The target is 2-amino-4-hydroxy-6-hydroxymethyldihydropteridine pyrophosphokinase from Nitrosomonadales, and the binder is a nanobody, numbered sequentially along its chain. All structures and binding changes here come from computational modelling, not measurement.

Target sequence: MHKIFIGLGSNLKNPQQKIKSAIQLIQEIDTVNLISQSSLYETPPIGFIDQPHFINAVIEISSPINFSDLLVNLLRVEEDFGRIRMQKNGPRTLDLDILLFDDLVLNSQTLTIPHPRMHERLFVLIPLLEISPLLSMPNHGSISTLIANLPTQDIKRIDS

Starting nanobody: QVQLVESGGGSVQAGGSLRLSCAASGYTEDIYVIAWFRQAPGKGDERVAVISTKKGETNYADSVKGRFTISQDNAKNTVYLQMNSLKPEDTALYYCASINIRYGTRFRVNWGQGTQVTVSS

Co-folded model of the target and the binder:
Amino acid sequence: MHKIFIGLGSNLKNPQQKIKSAIQLIQEIDTVNLISQSSLYETPPIGFIDQPHFINAVIEISSPINFSDLLVNLLRVEEDFGRIRMQKNGPRTLDLDILLFDDLVLNSQTLTIPHPRMHERLFVLIPLLEISPLLSMPNHGSISTLIANLPTQDIKRIDS
Amino acid sequence: QVQLVESGGGSVQAGGSLRLSCAASGYTEDIYVIAWFRQAPGKGDERVAVISTKKGETNYADSVKGRFTISQDNAKNTVYLQMNSLKPEDTALYYCASINIRYGTRFRVNWGQGTQVTVSS
């Protein structure tokens, strides 16, 4: 059984419901058990201002699934939410990322684990802290230490 | 807002013990983590111990594992660091930090001012 953390994000219409629906679909992947689910968190768009705010969450799952099969399943879930505005360069309604997969360090053309730059992103680290406060990352150490040392970012918990 | 006040520092001979306290006040219900850090002269900060205040789980830096114990007293909103078998290398300013997650507001990292621990040979 693998210990796996998945990041979820959306900034298109009704992003909170999309994240909740995506978590339900992830639970329906064969052999996947949901262990923990964070609250939803709101962050302003990075850089240019005319995008809606992002909603982010993190879940912990347990599964014997290998990381390649998990990636395929997550891409399929993402596609289910992308139909309404599908253009070659159009926006995606839902992002699903493998954040951590056991203590695996992987760097391939299709997948990087731990997820790139997650150690700098409070919208990943804060939901992770909520559900796994003592978690450490390969090569970056404790998430509580990372959070304590990062510059302030605007992130709010939006559900109870 | 959370305020953290450390106490219990002082001077001790190598092999001795000290117990540090980190007393929290304010919106303590929103605290998820309290950690003890130390800063030795000329070195960066080291997190030596952490407790998940909601779950009671603990973790330690390798440098202190087996010698230091973090614990909490929820009735007093206080976290303790019991430091045994102290070494001169443990000499540092010890301070606590909390990470708070509160509905409808920005999360907060709160820092105490610290308490000095000096271990002489």

The nanobody's CDR3 lies across a helical patch and the target's C-terminal stretch. Its Ile99, Ile101 and Phe107 cover hydrophobic target residues, including Leu122, Ile126, Leu129 and Ile147, while the backbones of Gly104 and Phe107 hydrogen-bond to those of target Arg157 and Ile155. CDR1 meets target Leu129 and Glu130, and CDR2 rests on the loop at Pro133 and Leu134. From the framework, Arg47 hydrogen-bonds to target Ser142 and Trp111 touches Ala148. Each variant is built on, and compared with, the best design so far, called the incumbent.

## Variant 1

In CDR2, serine 52 goes to glutamine and lysine 55 to tryptophan. Ser52 sits against target Pro133 and Leu134, and Lys55 touches Pro133 and hydrogen-bonds to the backbone of Ile131.

Predicted affinity falls sharply, and the starting design stays. The model cannot place this variant reliably; the larger side chains may crowd the target loop.

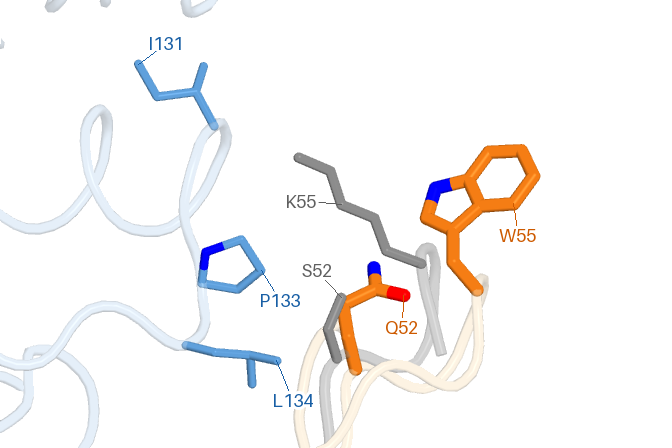
Serine 52 to glutamine and lysine 55 to tryptophan beside target Ile131, Pro133 and Leu134, with old side chains gray, new ones orange and target residues blue. Each close-up shows one of several predicted models, with close polar atoms joined by dashes; the discussion ignores those that don't recur across predictions.

## Variant 2

CDR3 takes tyrosine 103 to arginine and glycine 104 to phenylalanine. Tyr103 lies on target Ile158 and Asp159, and Gly104 pairs with the backbone of Arg157.

The modelled interaction gets weaker, so neither is kept. Phe104 preserves the backbone bond and reaches Ile158, but Arg103 only grazes Arg157 and Ser160. Lost packing at 103 or lost glycine flexibility could be responsible.

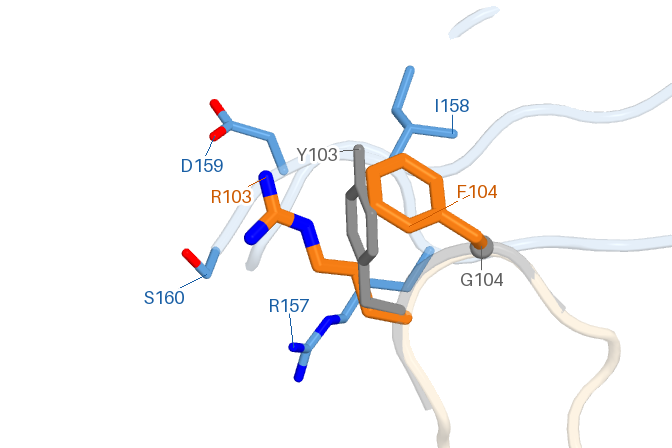
Tyrosine 103 to arginine and glycine 104 to phenylalanine near target Arg157 through Ser160.

## Variant 3

The mutation is arginine 106 to proline, in CDR3. Arg106 only brushes the target from Thr152 to Lys156.

This is expected to enhance affinity greatly, and the variant becomes the incumbent. Pro106 settles against target Asp154. Proline restricts backbone rotation, so it plausibly holds the loop in shape between the hydrogen-bonding positions 104 and 107.

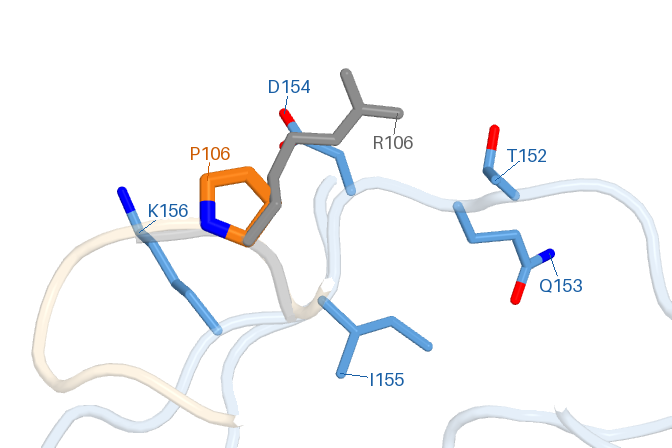
Arginine 106 to proline alongside target Thr152 through Lys156.

## Variant 4

Next is isoleucine 101 to leucine, at a CDR3 position contacting target Tyr41, Ile126 and Arg157.

Predicted affinity falls, and Ile101 stays. Leu101 keeps Ile126, reaches Leu129 and Glu130, and makes a backbone hydrogen bond to Arg157, but leaves Tyr41. The binder's Phe107 also loses its packing on target Ile155. Despite some new contacts nearby, moving the side chain's branch point seems to spoil the fit.

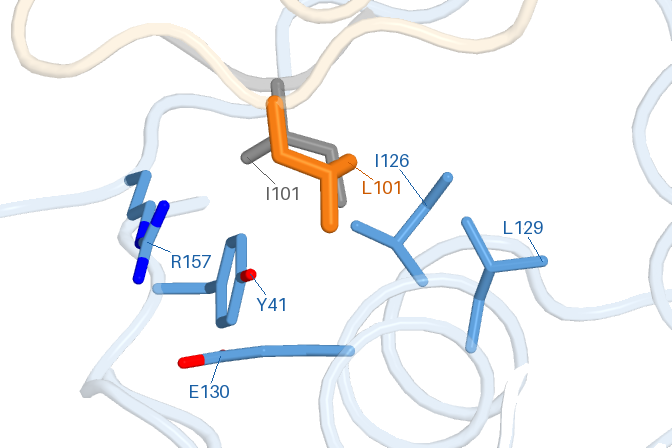
Isoleucine 101 to leucine among target Tyr41, Ile126, Leu129, Glu130 and Arg157.

## Variant 5

This variant combines tyrosine 32 to leucine, tyrosine 103 to proline, threonine 105 to glutamate and arginine 108 to glycine. Tyr32 in CDR1 touches target Glu130, and Tyr103 covers Ile158 and Asp159. Thr105 skims Ile155 through Arg157, while Arg108 has no lasting contact.

The set is computed to be strongly unfavorable and is dropped. Leu32 adds target Leu129, but Pro103 trades its former partners for Arg157, and Pro106 leaves Asp154. A second proline may distort CDR3, though no mutation is isolated.

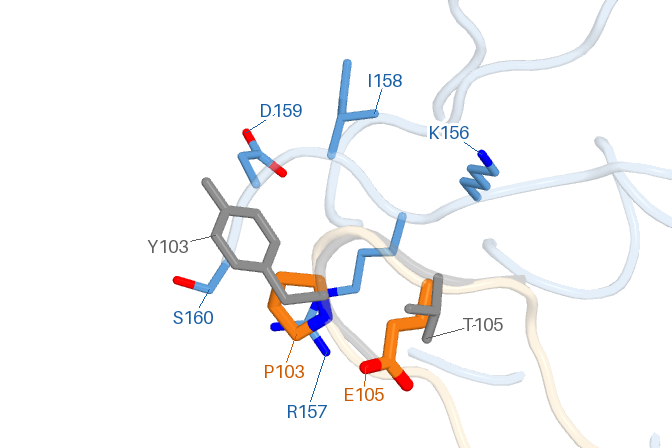
Tyrosine 103 to proline and threonine 105 to glutamate near target Lys156 through Ser160.

## Variant 6

The mutations are isoleucine 34 to methionine, asparagine 100 to tryptophan, threonine 105 to glutamate and phenylalanine 107 to tyrosine. Ile34 and Asn100 make no steady contact, and Thr105 is peripheral. Phe107 nestles among target Leu122, Ile126, Ile147 and Ile155.

Predicted affinity rises, and all four enter the incumbent. Tyr107 exchanges Ile147 for Thr152 and adds a hydrogen bond to the backbone of Gln153, although that bond is not seen in later models of this design. Met34 and Trp100 remain off the interface, and Glu105 stays marginal, though near positive Lys156 and Arg157. Pro106 loses Asp154. The credit belongs to the group.

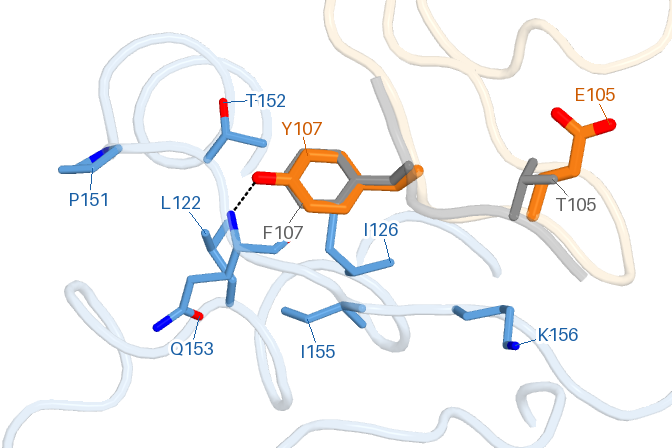
Phenylalanine 107 to tyrosine and threonine 105 to glutamate with target Leu122, Ile126, Gln153, Ile155 and Lys156.

## Variant 7

Valine 33 to methionine in CDR1 comes with threonine 58 to phenylalanine in CDR2. Val33 contacts target Leu129, Pro133 and Ser144; Thr58 hardly reaches Leu134.

The modelled interaction gets much weaker, and the incumbent holds. Both positions keep their partners, but the binder's Tyr32 loses target Glu130, Ser52 loses Leu134, and Arg47 loses a hydrogen bond to Thr145. Added bulk may nudge this side of the nanobody out of position.

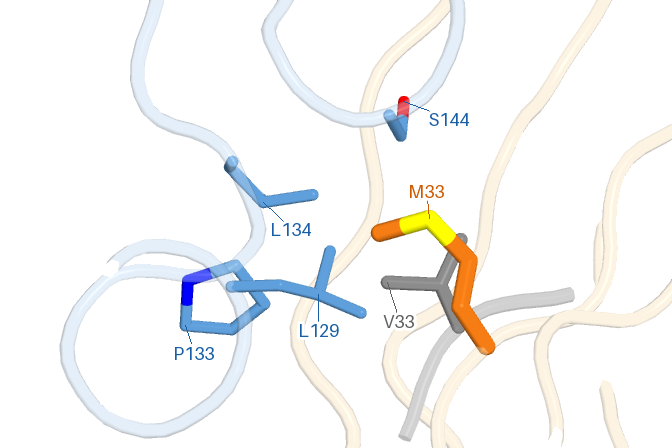
Valine 33 to methionine against target Leu129, Pro133, Leu134 and Ser144.

## Variant 8

Serine 52 to aspartate is paired with arginine 108 to glycine. Ser52 rests on target Pro133 and Leu134, whereas Arg108 has no stable partner.

The pair is computed to be favorable and is carried forward. Asp52 keeps serine's contacts, Gly108 makes none, and Ile101 gains target Glu130. Meanwhile the binder's Lys55 releases Ile131 and Pro133, and Glu57 releases Leu134. These contacts do not readily explain the gain.

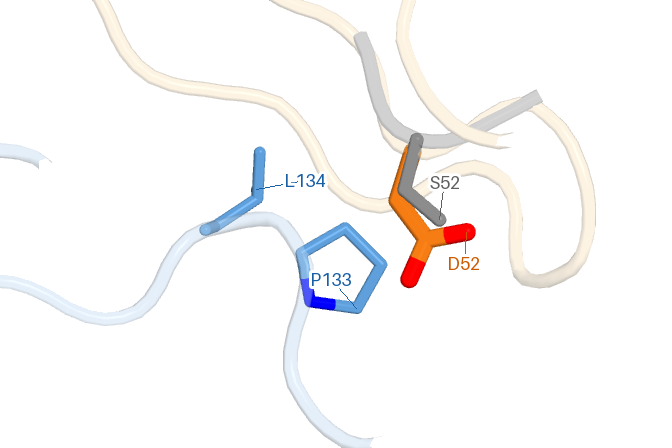
Serine 52 to aspartate beside target Pro133 and Leu134.

## Variant 9

Here the mutation is tyrosine 107 to aspartate. The ring sits against target Leu122, Ile126 and Ile155.

Predicted affinity falls steeply, so Tyr107 remains. Asp107 retains the backbone bond to Ile155, but packs only against Ile126. A short, charged side chain probably leaves the hydrophobic pocket underfilled and pays a price for shedding water.

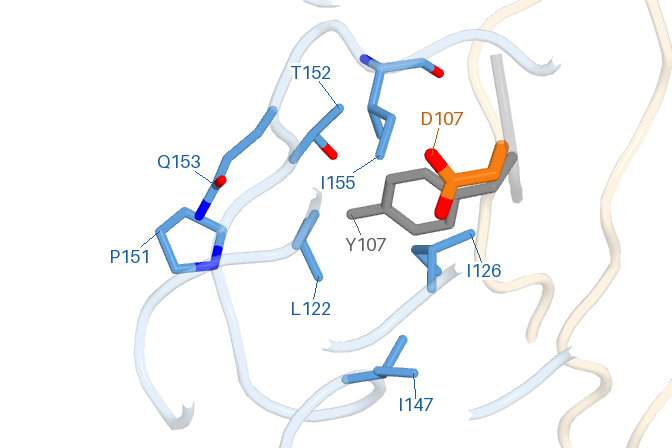
Tyrosine 107 to aspartate amid target Leu122, Ile126, Ile147 and Ile155.

## Variant 10

Isoleucine 51 to arginine joins tyrosine 103 to methionine, tyrosine 107 to arginine and valine 109 to isoleucine. Ile51 in CDR2 grazes target Leu134, Tyr103 spans Ile158 through Ser160, Tyr107 fills its pocket, and Val109 touches Ala148.

The combination is expected to reduce affinity greatly and is discarded. No dependable binding arrangement emerges. Charge at 107 is a suspect, given the aspartate result, but the other mutations may contribute.

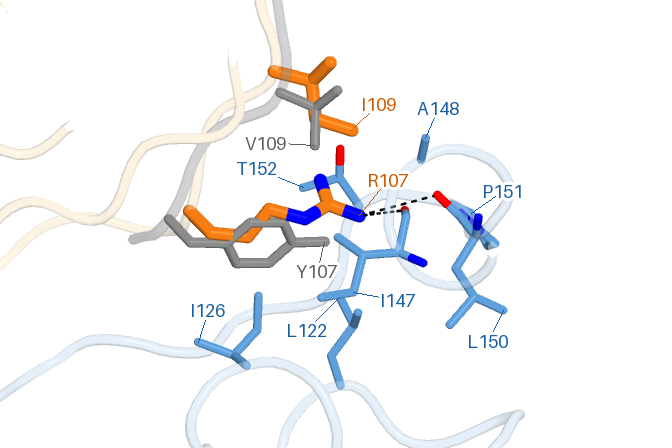
Tyrosine 107 to arginine and valine 109 to isoleucine near target Leu122, Ile126, Ile147 and Ala148.

## Variant 11

This variant carries tyrosine 32 to glycine, valine 50 to leucine, isoleucine 51 to tyrosine and tyrosine 103 to serine. Tyr32 meets target Glu130, Val50 lies on Leu134 with Ile51 just brushing it, and Tyr103 covers Ile158 through Ser160.

The modelled interaction gets far weaker, and none is retained. Gly32 and Tyr51 lack steady contacts, Leu50 adds target Ser144, and Ser103 offers only a hydrogen bond to Asp159. The binder's Val33 and Arg47 also lose contacts. Removing both tyrosine rings likely costs more packing than is gained elsewhere.

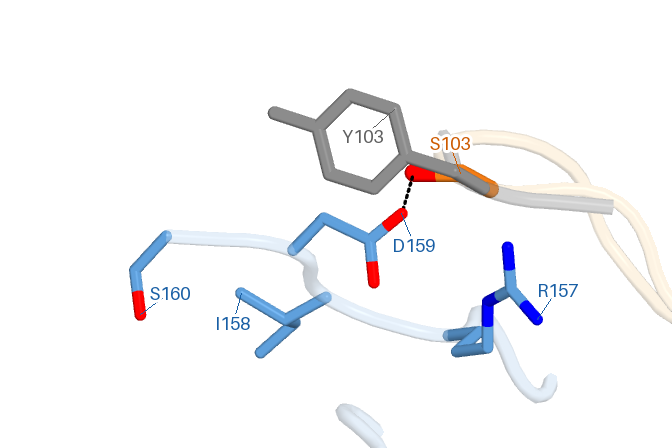
Tyrosine 103 to serine near target Arg157 through Ser160.

## Variant 12

At the end of CDR3, the mutation is valine 109 to arginine. Val109 leans on target Ala148.

The change is computed to be highly unfavorable, and valine stays. Yet Arg109 still touches Ala148 and hydrogen-bonds to Thr152 and the backbones of Ile147, Ala148 and Leu150. Those bonds may not repay the cost of immobilizing a long, charged side chain and removing its water.

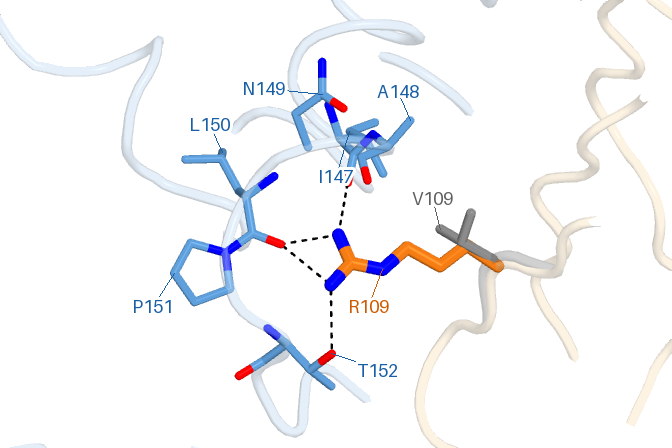
Valine 109 to arginine beside target Ile147 through Thr152.

## Variant 13

CDR3 receives arginine 102 to lysine, glutamate 105 to asparagine, tyrosine 107 to phenylalanine and valine 109 to isoleucine. Arg102 skims target Arg157, and Glu105 skims Ile155 through Arg157. Tyr107 contacts Leu122, Ile126 and Ile155, and Val109 contacts Ala148.

Predicted affinity falls a long way, leaving the incumbent in place. Lys102 and Asn105 stay peripheral, Phe107 adds target Ile147, and Ile109 shifts from Ala148 to Ile147. The binder's Val33 loses Ser144. Such modest shifts leave the size of the loss unexplained.

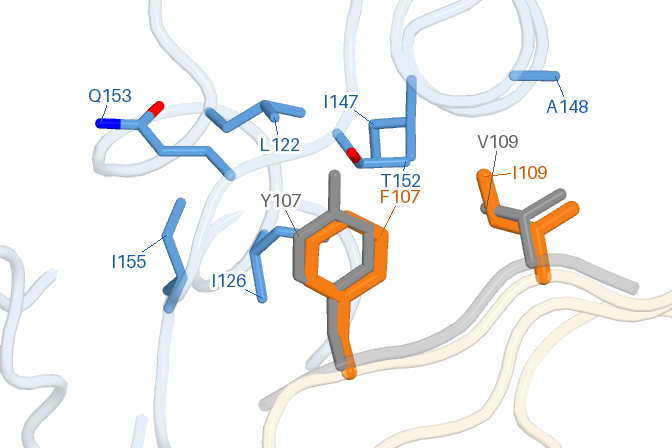
Tyrosine 107 to phenylalanine and valine 109 to isoleucine with target Leu122, Ile126, Ile147, Ala148 and Ile155.

## Variant 14

Aspartate 52 to serine restores the starting residue. Asp52 lies against target Pro133 and Leu134.

Predicted affinity is essentially unchanged, and the incumbent keeps Asp52. Ser52 has the same partners, and the binder's Lys55 and Glu57 recover their contacts, apparently to little effect. This points to Gly108 as the main source of the gain in variant 8, perhaps through loop shape or the removal of a positive charge.

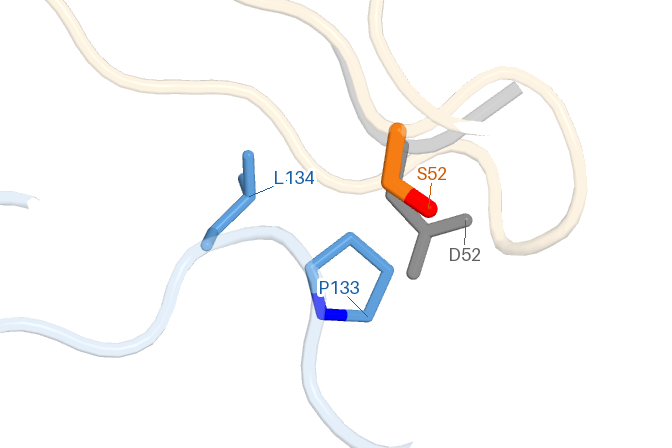
Aspartate 52 to serine beside target Pro133 and Leu134.

## Variant 15

The mutations are valine 50 to threonine, isoleucine 101 to phenylalanine, tyrosine 107 to arginine and valine 109 to proline. Val50 touches target Leu134, and Ile101 meets Tyr41, Ile126, Glu130 and Arg157. Tyr107 occupies its pocket, with Val109 on Ala148.

Together they are expected to reduce affinity severely, and are set aside. The model finds no convincing placement. Several nonpolar contact points change at once, so the cause cannot be assigned.

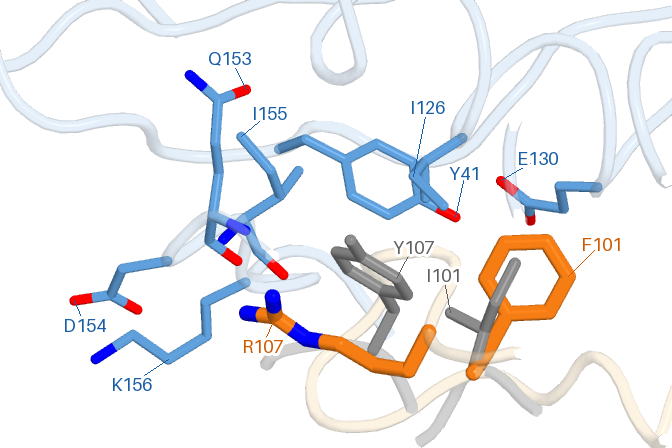
Tyrosine 107 to arginine and isoleucine 101 to phenylalanine, overlaid on the incumbent's pose near target Tyr41, Ile126, Glu130 and Ile155.

## Variant 16

The single mutation is tyrosine 103 to leucine. Tyr103 covers target Ile158, Asp159 and Ser160.

The modelled interaction is about as strong as before, and tyrosine is retained. Leu103 lies along Arg157, Ile158 and Asp159, suggesting that a sizeable nonpolar surface matters here more than the ring or its hydroxyl.

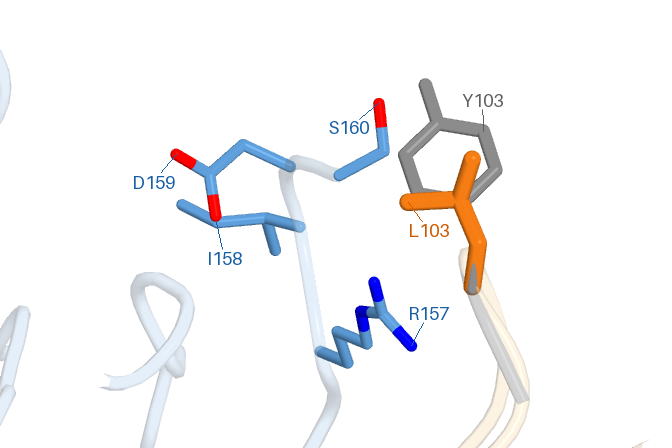
Tyrosine 103 to leucine along target Arg157 through Ser160.

## Variant 17

Tyrosine 32 to histidine accompanies threonine 58 to serine, arginine 102 to glycine and tyrosine 107 to arginine. Tyr32 contacts target Glu130, Thr58 and Arg102 lightly touch Leu134 and Arg157 respectively, and Tyr107 sits against Leu122, Ile126 and Ile155.

Predicted affinity falls markedly, and the incumbent stands. As with the other Arg107 variants, the complex cannot be modelled with confidence. This fits a pocket that disfavors charge, although arginine is never tested there alone.

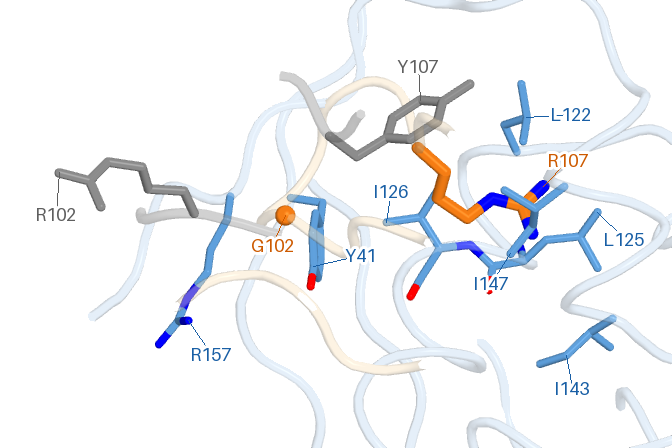
Tyrosine 107 to arginine and arginine 102 to glycine, overlaid on the incumbent's pose near target Leu122, Ile126, Ile147 and Arg157.

## The resulting design

The best design is variant 8, with a confidently modelled interface and much higher predicted affinity than the start. It carries Met34, Asp52, Trp100, Glu105, Pro106, Tyr107 and Gly108.

Final nanobody: QVQLVESGGGSVQAGGSLRLSCAASGYTEDIYVMAWFRQAPGKGDERVAVIDTKKGETNYADSVKGRFTISQDNAKNTVYLQMNSLKPEDTALYYCASIWIRYGEPYGVNWGQGTQVTVSS

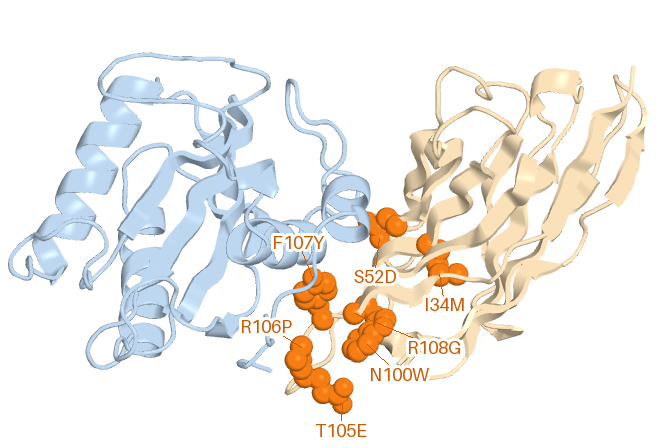
The final complex, with the target pale blue, the binder pale orange and side chains that differ from the start as orange spheres.

## What the target wants

The predictions favor a CDR3 that covers the hydrophobic helical patch while pairing its backbone with target Ile155 and Arg157. Binder position 107 suits an aromatic ring against Leu122, Ile126 and Ile155. Position 101 prefers isoleucine to leucine, and 103 accepts tyrosine or leucine over Ile158 and Asp159. Proline at 106 gives the clearest single gain, and glycine at 108 probably helps.

Around this core, the best model keeps the binder's Ile99 and Val33 on target Leu129, Tyr32 on Glu130, Val50 on Leu134, and Val109 and Trp111 on Ala148. Arg47 hydrogen-bonds to Ser142, Ser144 and Thr145, and either serine or aspartate serves at 52.

The predictions argue against charge at 107, arginine at 109 and, less certainly, extra bulk facing target Pro133 and Leu134. Added hydrogen bonds do not reliably make up for disturbing a close nonpolar fit.